Antibody variants against an S4 domain protein

A histidine sits in a loop of our target, the RNA-binding S4 domain-containing protein from Sphingomonadales, offering a ring that can both pack and form hydrogen bonds. What should an antibody Fv place around it?

Target sequence: MRIDRLLWMLRMAKTRSQAQALVAKGHVRLNGRRVLRAACGVGTGDVLVLPMASGVRVIAIDALPARRGPADEARRHYHEIESVSQQATDA

Starting design: VH: QVQLVQSGAEVKKPGSSVKVSCKASGYTFSKRFIHWVRQAPGQGLEWMGEIISRFGIRDYNQRFKGRVTITADESTSTAYMELSSLRSEDTAVYYCARAINLFRGELDIWGQGTLVTVSS VL: DIVMTQTPLSLSVTPGQPASISCRSSQSLSSELLLRFLHWYLQKPGQSPQLLIYEVSNRASGVPDRFSGSGSGTDFTLKISRVEAEDVGVYYCMQYSYLPGTFGQGTKLEIK

Predicted starting complex, target first:
Amino acid sequence: MRIDRLLWMLRMAKTRSQAQALVAKGHVRLNGRRVLRAACGVGTGDVLVLPMASGVRVIAIDALPARRGPADEARRHYHEIESVSQQATDA
Amino acid sequence: QVQLVQSGAEVKKPGSSVKVSCKASGYTFSKRFIHWVRQAPGQGLEWMGEIISRFGIRDYNQRFKGRVTITADESTSTAYMELSSLRSEDTAVYYCARAINLFRGELDIWGQGTLVTVSS
Amino acid sequence: DIVMTQTPLSLSVTPGQPASISCRSSQSLSSELLLRFLHWYLQKPGQSPQLLIYEVSNRASGVPDRFSGSGSGTDFTLKISRVEAEDVGVYYCMQYSYLPGTFGQGTKLEIK
Repeated sequence: MRIDRLLWMLRMAKTRSQAQALVAKGHVRLNGRRVLRAACGVGTGDVLVLPMASGVRVIAIDALPARRGPADEARRHYHEIESVSQQATDA
Repeated sequence: QVQLVQSGAEVKKPGSSVKVSCKASGYTFSKRFIHWVRQAPGQGLEWMGEIISRFGIRDYNQRFKGRVTITADESTSTAYMELSSLRSEDTAVYYCARAINLFRGELDIWGQGTLVTVSS
Repeated sequence: DIVMTQTPLSLSVTPGQPASISCRSSQSLSSELLLRFLHWYLQKPGQSPQLLIYEVSNRASGVPDRFSGSGSGTDFTLKISRVEAEDVGVYYCMQYSYLPGTFGQGTKLEIK
């Protein structure tokens, strides 16, 4: 599945265009590699690093969604490996 | 006191390689990006790449990809930048710098710089 | 790559007078939420660069309040309300909204 569609279906982005813009910035990682194209393929078992405004998310894809459903449905398709708040730095 | 201490100046011949070290202290090394920035004499700043051990991330400016390798040793809190196939235009001061936050690129602590001179 | 264009490239200012440096990006740097990855650095003569302003408008630790940053989209400005002798050096804007990060050409500030 295209990463931009996946991010939109999983509610990581509010719109398809927002998902494309997030990828275009070049900070998203797929299995440790930079994602350079919004059409990049993502499948079951893949690991994404997503630098979001609220913090950095590391998710594993457990299944590909068939639609953009409610948040609870979306969460059944992935699990968190790690989440780091951008403001959770030691002083 | 957060500190980045770089290795000393080097003089290199064209076609050789250089490896600059950047030893960090005063913070948790693996949790923050180290960036590499160079400055040719009389010129501006040029971003070369970055590394963070926590996520296994290494990014290079495509301009240098294939010639630059950035590595880190967590046990010594030291980052390294290696530039291969050196040319005279690679004569520059090479800086390492620490980012404050993840993926925002605000570089609050800089090393002292390492002059690399490439000449025949 | 995002091109960052600074104007002016050189600035000569009488002490106590204001200074303004412009930075324009080749593409919008606007965050859809909260984040604008546009930073300003000062490199004083013979020194490493130092962070002045991060995320458009936030002063770094120890930076005097006579320095301020503003802007959005493609247009960003660094202002010095009253230039002092210690402000001499080269000012760089830098974007990190897109990889690779990129710097402006620099603006050299001198005292008249």

All structures and outcomes here come from computational prediction, not measurement. The prefixes H: and L: mark the antibody's heavy and light chains, target residues have no prefix, and numbering is sequential along each chain.

That histidine, H27, initially lies against H:F103, L:Y96 and L:L99. Each round is compared with the working design, the best variant so far.

1. What happens with R to L at position H:54, F to I at position H:55 and L to N at position L:33? Result: the combination is predicted to be harmful. In CDR-H2, H:R54 forms a salt bridge with E82 and rests against V84, while H:F55 grazes the same patch. In CDR-L1, L:L33 brushes A53. The variant cannot be placed reliably. Leucine cannot supply the salt bridge, but any of the mutations could be responsible.

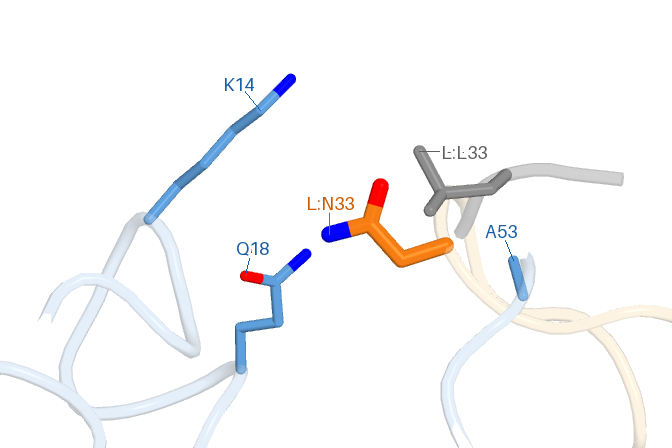
L to N at position L:33, laid onto the earlier design's pose, with the old side chain gray, the new one orange and target K14, Q18 and A53 blue. The close-ups each come from a single predicted structure, whose polar contacts are dashed; only those that persist from model to model count as bonds in the text.

2. What about I to R at position H:100, in CDR-H3? Result: this is predicted to be harmless but no gain, so the working design stays. Isoleucine only skims T89, whereas arginine lies against it and makes a hydrogen bond. H:E50 also gains a salt bridge with R29. Added contacts need not mean a better design.

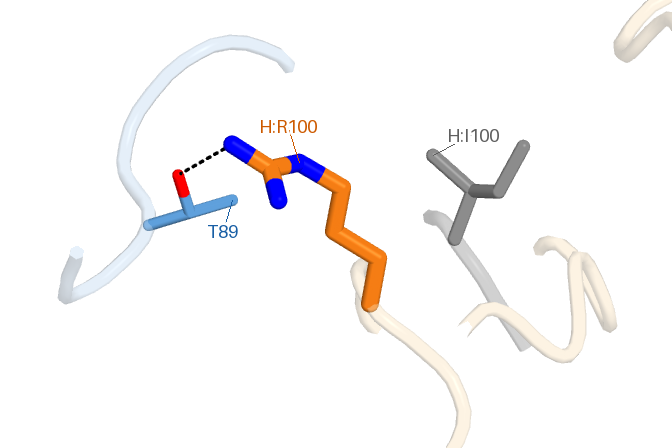
I to R at position H:100, beside target T89.

3. How does CDR-H3 take L to F at position H:102? Result: the mutation is predicted to be harmful. Leucine nestles against V56 and V84, with its backbone hydrogen-bonded to Q86. Phenylalanine yields no dependable pose. Both are hydrophobic, so the rigid ring may simply fit these valines less well.

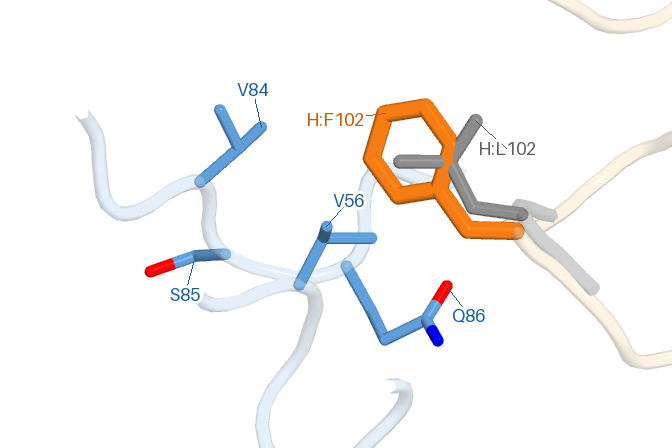
L to F at position H:102, with target V56, V84 and Q86.

4. What if we combine R to Y at position H:32, I to R at position H:100 and L to P at position L:35? Result: together they are predicted to be helpful, and all enter the working design. In CDR-H1, H:32 loses faint contact with T89 and D90. H:100 moves from skimming T89 to skimming A88, D90 and A91, and L:35 grazes A53 either way. Proline might stiffen CDR-L1, but these light contacts do not explain the gain.

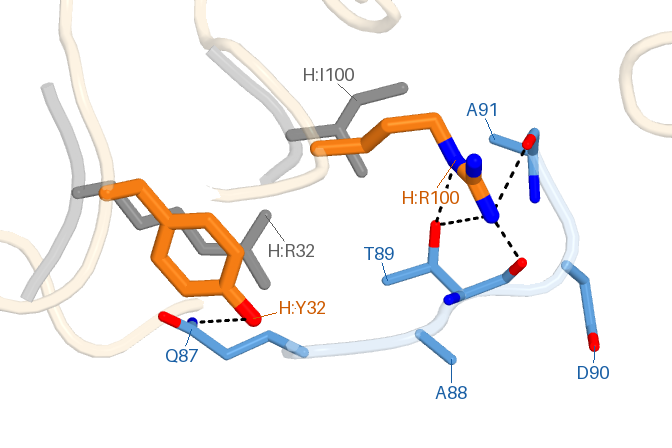
R to Y at position H:32 and I to R at position H:100, with target Q87 through A91.

5. What follows from D to Y at position H:59, F to Y at position H:103 and S to R at position L:31? Result: the set is predicted to be very harmful. H:D59 in CDR-H2 pairs with R29, H:F103 lies against H27, P51 and V56, and L:S31 brushes K25. With no trustworthy new pose, we can only suspect the lost charge pair, a hydroxyl in a largely nonpolar patch, or repulsion between arginine and lysine.

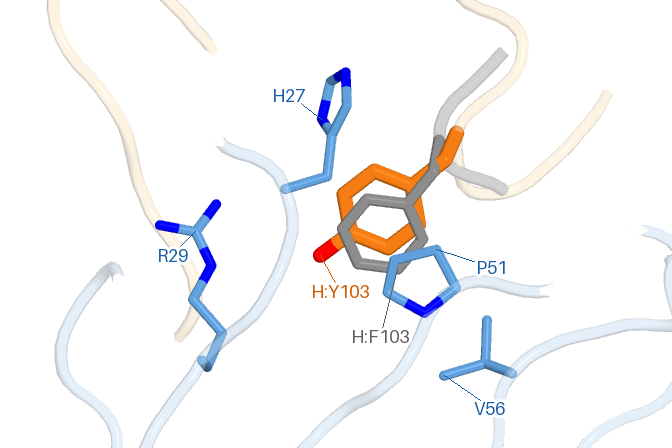
F to Y at position H:103, laid onto the earlier pose, with target H27, R29, P51 and V56.

6. How do D to L at position H:59, L to M at position L:34 and Y to H at position L:98 fare? Result: they are predicted to be strongly harmful. Leucine cannot replace the salt bridge to R29. The other mutations may disturb the packing of L:L34 against L22 and M52, and of L:Y98 against A24 and K25. The variant's placement is uncertain, and the causes cannot be separated.

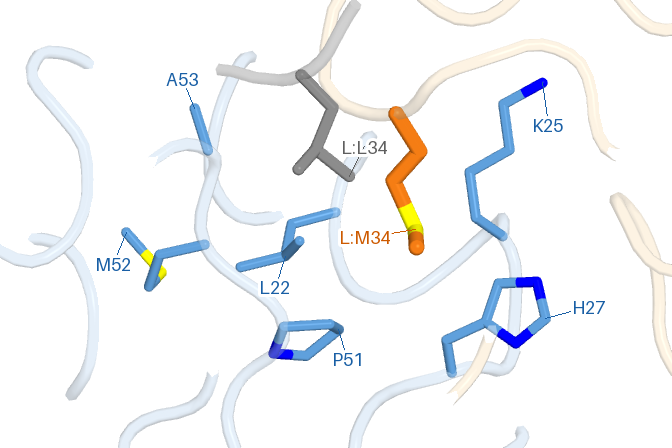
L to M at position L:34, with target L22, P51 and M52.

7. What about R to N at position H:100 with L to I at position H:102? Result: this CDR-H3 pair is predicted to be very harmful. H:R100 only grazes the target's tail, while H:L102 contacts V56, V84 and Q86. No reliable pose emerges. Isoleucine's branching near the backbone might distort the loop, or the loss of positive charge near D90 might matter.

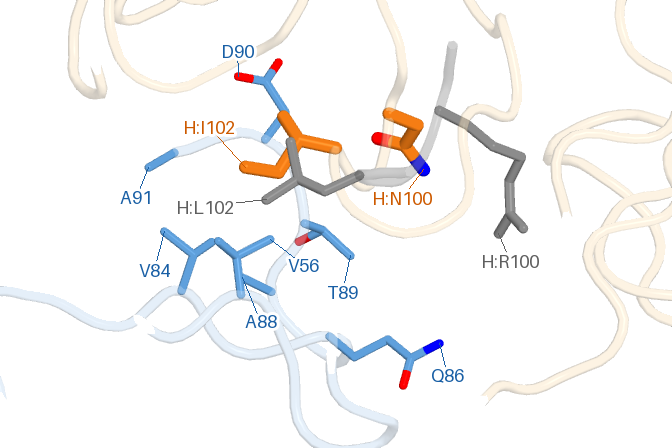
R to N at position H:100 and L to I at position H:102, with target V56, V84, Q86 and D90.

8. What comes of F to A at position H:33 with L to Q at position L:34? Result: the pair is predicted to be helpful, and both are carried forward. H:33 has no stable target contact before or after. L:Q34 gives up M52 but stays against L22, and its amide adds a hydrogen bond to the P51 backbone. Elsewhere, H:R104 gains bonds to Q86 and the M52 backbone, and the L:L29 backbone bonds to K25, while H:L102 loses its contacts with V56, V84 and Q86. Neither mutation can take sole credit.

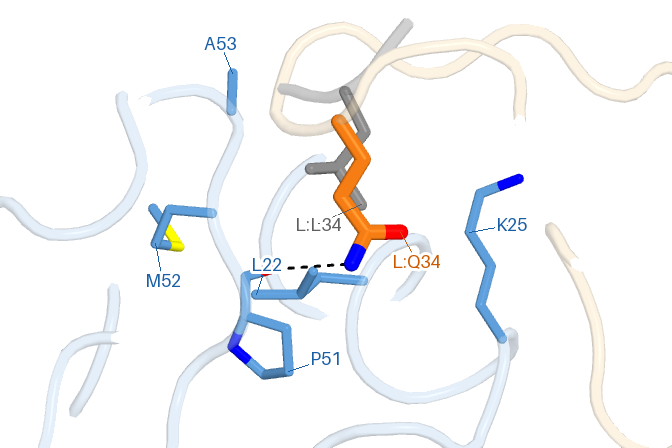
L to Q at position L:34, with target L22, P51 and M52.

9. What does R to S at position H:104 do? Result: it is predicted to be highly harmful. This CDR-H3 arginine bonds to the backbones of M52 and A53, and both lies along Q86 and bonds to it. Serine makes no lasting contact, probably because it is too short. New packing between H:Y27 and D90 does not compensate.

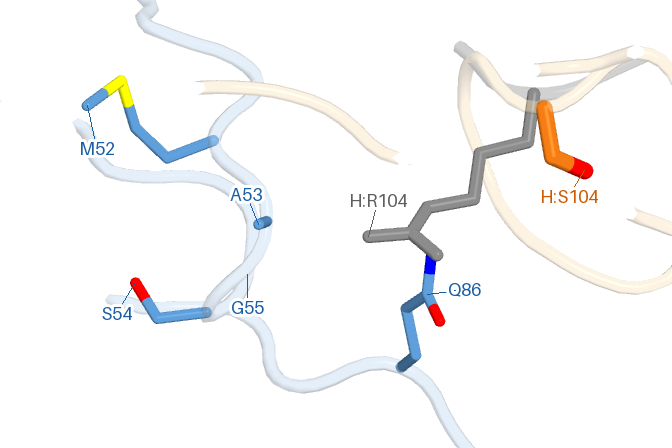
R to S at position H:104, with target M52, A53 and Q86.

10. And a charge reversal, R to E at position H:100? Result: glutamate is predicted to be very harmful. In the working design, arginine now bonds to the Q87 backbone, whereas glutamate finds no steady partner. H:N101 also loses its bond to Q87, and H:R104 its bonds to M52 and Q86. An acid near D90 may repel the tail and unsettle these neighbors.

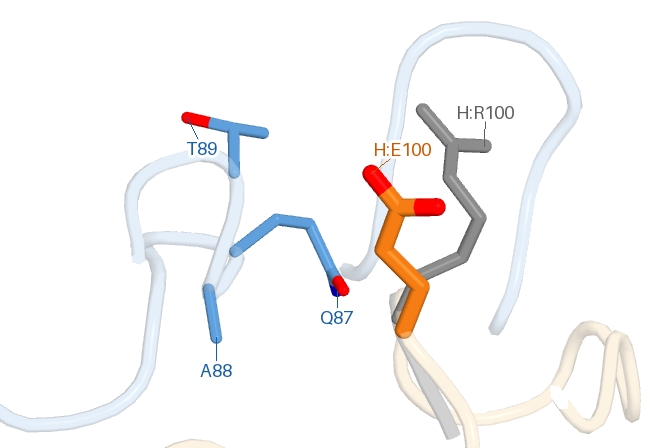
R to E at position H:100, with target Q87, A88 and T89.

11. How does CDR-L3 respond to Y to Q at position L:98? Result: the exchange is predicted to be strongly harmful. Tyrosine covers A24 and K25 on a target helix, but glutamine retains only K25. Backbone hydrogen bonds from L:L29 to K25 and from L:S97 to H27 also disappear, suggesting that the broad ring helps seat both loops.

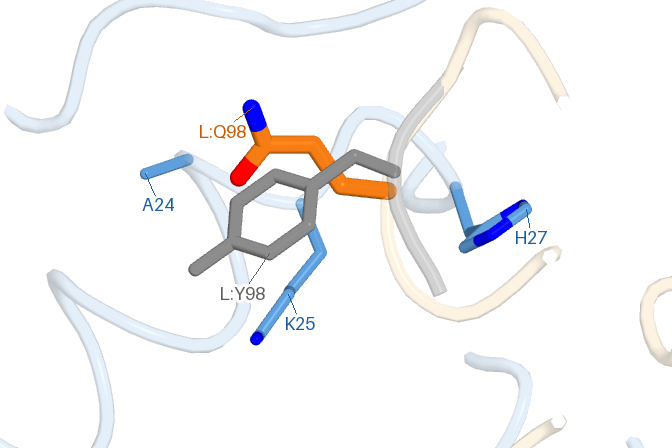
Y to Q at position L:98, with target A24, K25 and H27.

12. What if R to S at position H:104 comes with L to P at position L:99? Result: this too is predicted to be very harmful. L:L99 touches H27 and R34 and shares a main-chain hydrogen bond with K25. Proline lacks a backbone NH and could break that bond, though the variant has no credible pose to inspect. Removing H:R104's contacts is already costly in round 9, so proline's share is unknown.

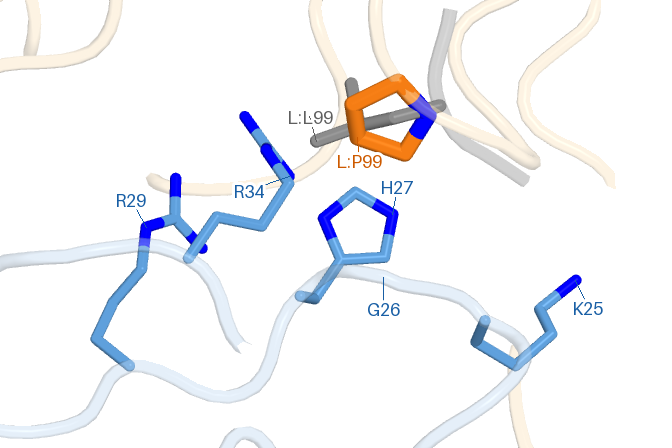
L to P at position L:99, with target K25, H27 and R34.

13. What should we expect from I to A at position H:57 with R to I at position H:100? Result: the pair is predicted to be highly harmful. Alanine still touches R29, but isoleucine trades the Q87 backbone bond for glancing contact with Q86 and A88. New contacts appear, including a salt bridge from H:D59 to R34, while packing is lost between H:F55 and V56, H:R104 and Q86, and L:Y98 and A24. The interface may have shifted to a poorer fit.

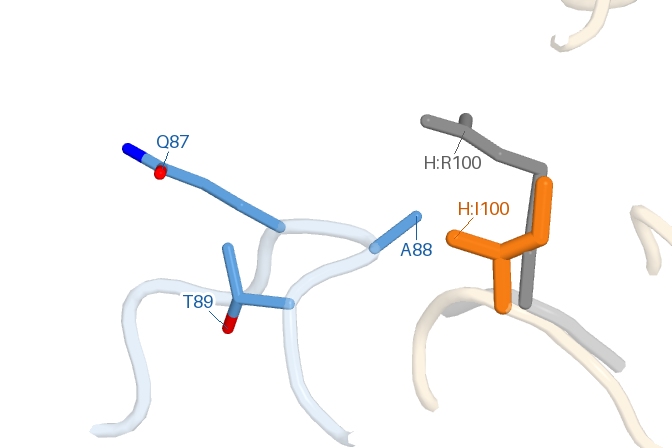
R to I at position H:100, with target Q87, A88 and T89.

14. What about D to S at position H:59 alone? Result: serine is predicted to be very harmful. The salt bridge with R29 becomes a simple hydrogen bond, L:L29 loses its bond to K25, and L:L33 leaves A13. R29 appears to need an opposite charge, which also fits the tyrosine and leucine variants.

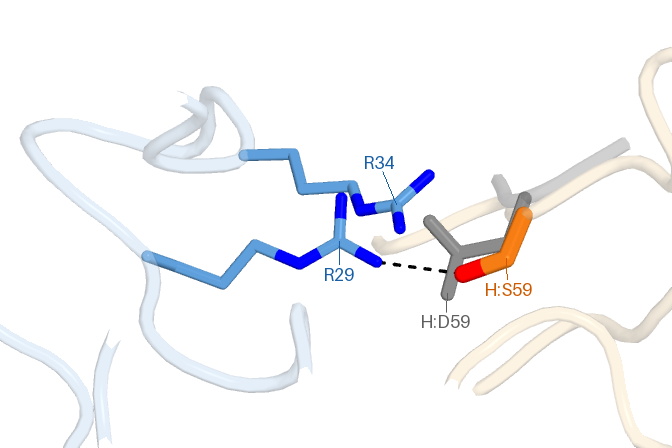
D to S at position H:59, with target R29 and R34.

15. How do D to F at position H:59, R to K at position H:98 and L to N at position L:99 play out? Result: they are predicted to be strongly harmful. H:R98 has no regular target contact, but phenylalanine removes the charge facing R29, and asparagine replaces the nonpolar surface against H27 and R34. The pose is unresolved, and round 14 suggests that losing the aspartate could suffice.

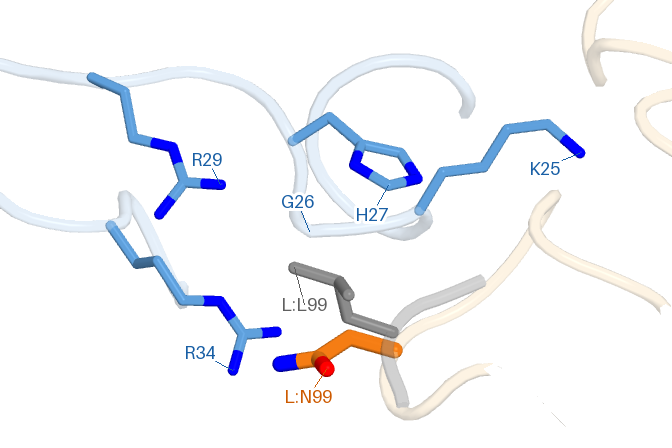
L to N at position L:99, laid onto the earlier pose, with target K25, H27 and R34.

16. What does R to D at position L:36, in CDR-L1, bring? Result: it is predicted to be helpful and joins the working design. Neither side chain holds a contact with the target. Yet H:R100 gains a salt bridge with D90 and a bond from its own backbone to Q87, and framework L:Y54 bonds to the D90 backbone. Less positive charge may suit this arginine-rich target, but any such effect is indirect.

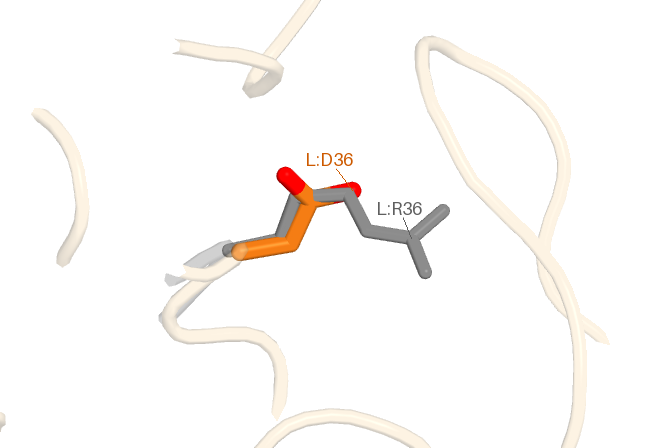
R to D at position L:36, with no target residue close enough to draw.

The round 16 variant is best overall, ranking far above the start, with moderate confidence in its predicted interface. It carries H:Y32, H:A33, H:R100, L:Q34, L:P35 and L:D36.

Final design: VH: QVQLVQSGAEVKKPGSSVKVSCKASGYTFSKYAIHWVRQAPGQGLEWMGEIISRFGIRDYNQRFKGRVTITADESTSTAYMELSSLRSEDTAVYYCARARNLFRGELDIWGQGTLVTVSS VL: DIVMTQTPLSLSVTPGQPASISCRSSQSLSSELQPDFLHWYLQKPGQSPQLLIYEVSNRASGVPDRFSGSGSGTDFTLKISRVEAEDVGVYYCMQYSYLPGTFGQGTKLEIK

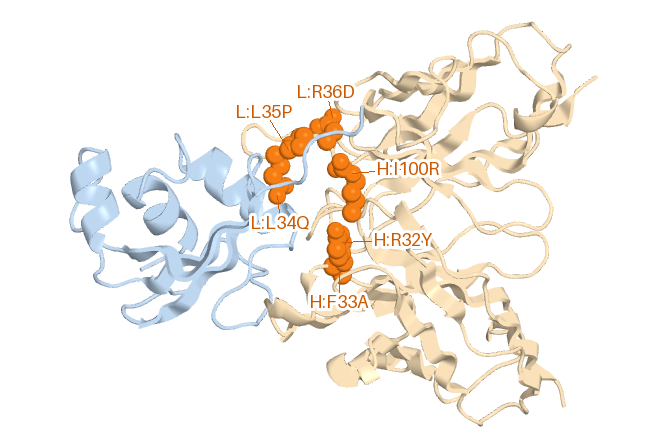
The final complex, with the target pale blue, the binder pale orange and side chains that differ from the start as orange spheres.

So what does this target want? Most clearly, the predictions favor an acid at H:59 opposite R29, a long hydrogen-bond donor such as arginine at H:104 reaching M52, A53 and Q86, and a tyrosine ring at L:98 over A24 and K25. Along the tail from Q87 to D90, they favor arginine over glutamate at H:100, although arginine alone does not improve the start. They also prefer aspartate to arginine at L:36.

With less certainty, since these positions change only in combinations, they favor nonpolar H:F103 and L:L99 around H27, positive H:R54 opposite E82, and an amide at L:34 for the P51 backbone. They argue against neutralizing H:59, shortening H:104, making H:100 acidic or removing the ring at L:98.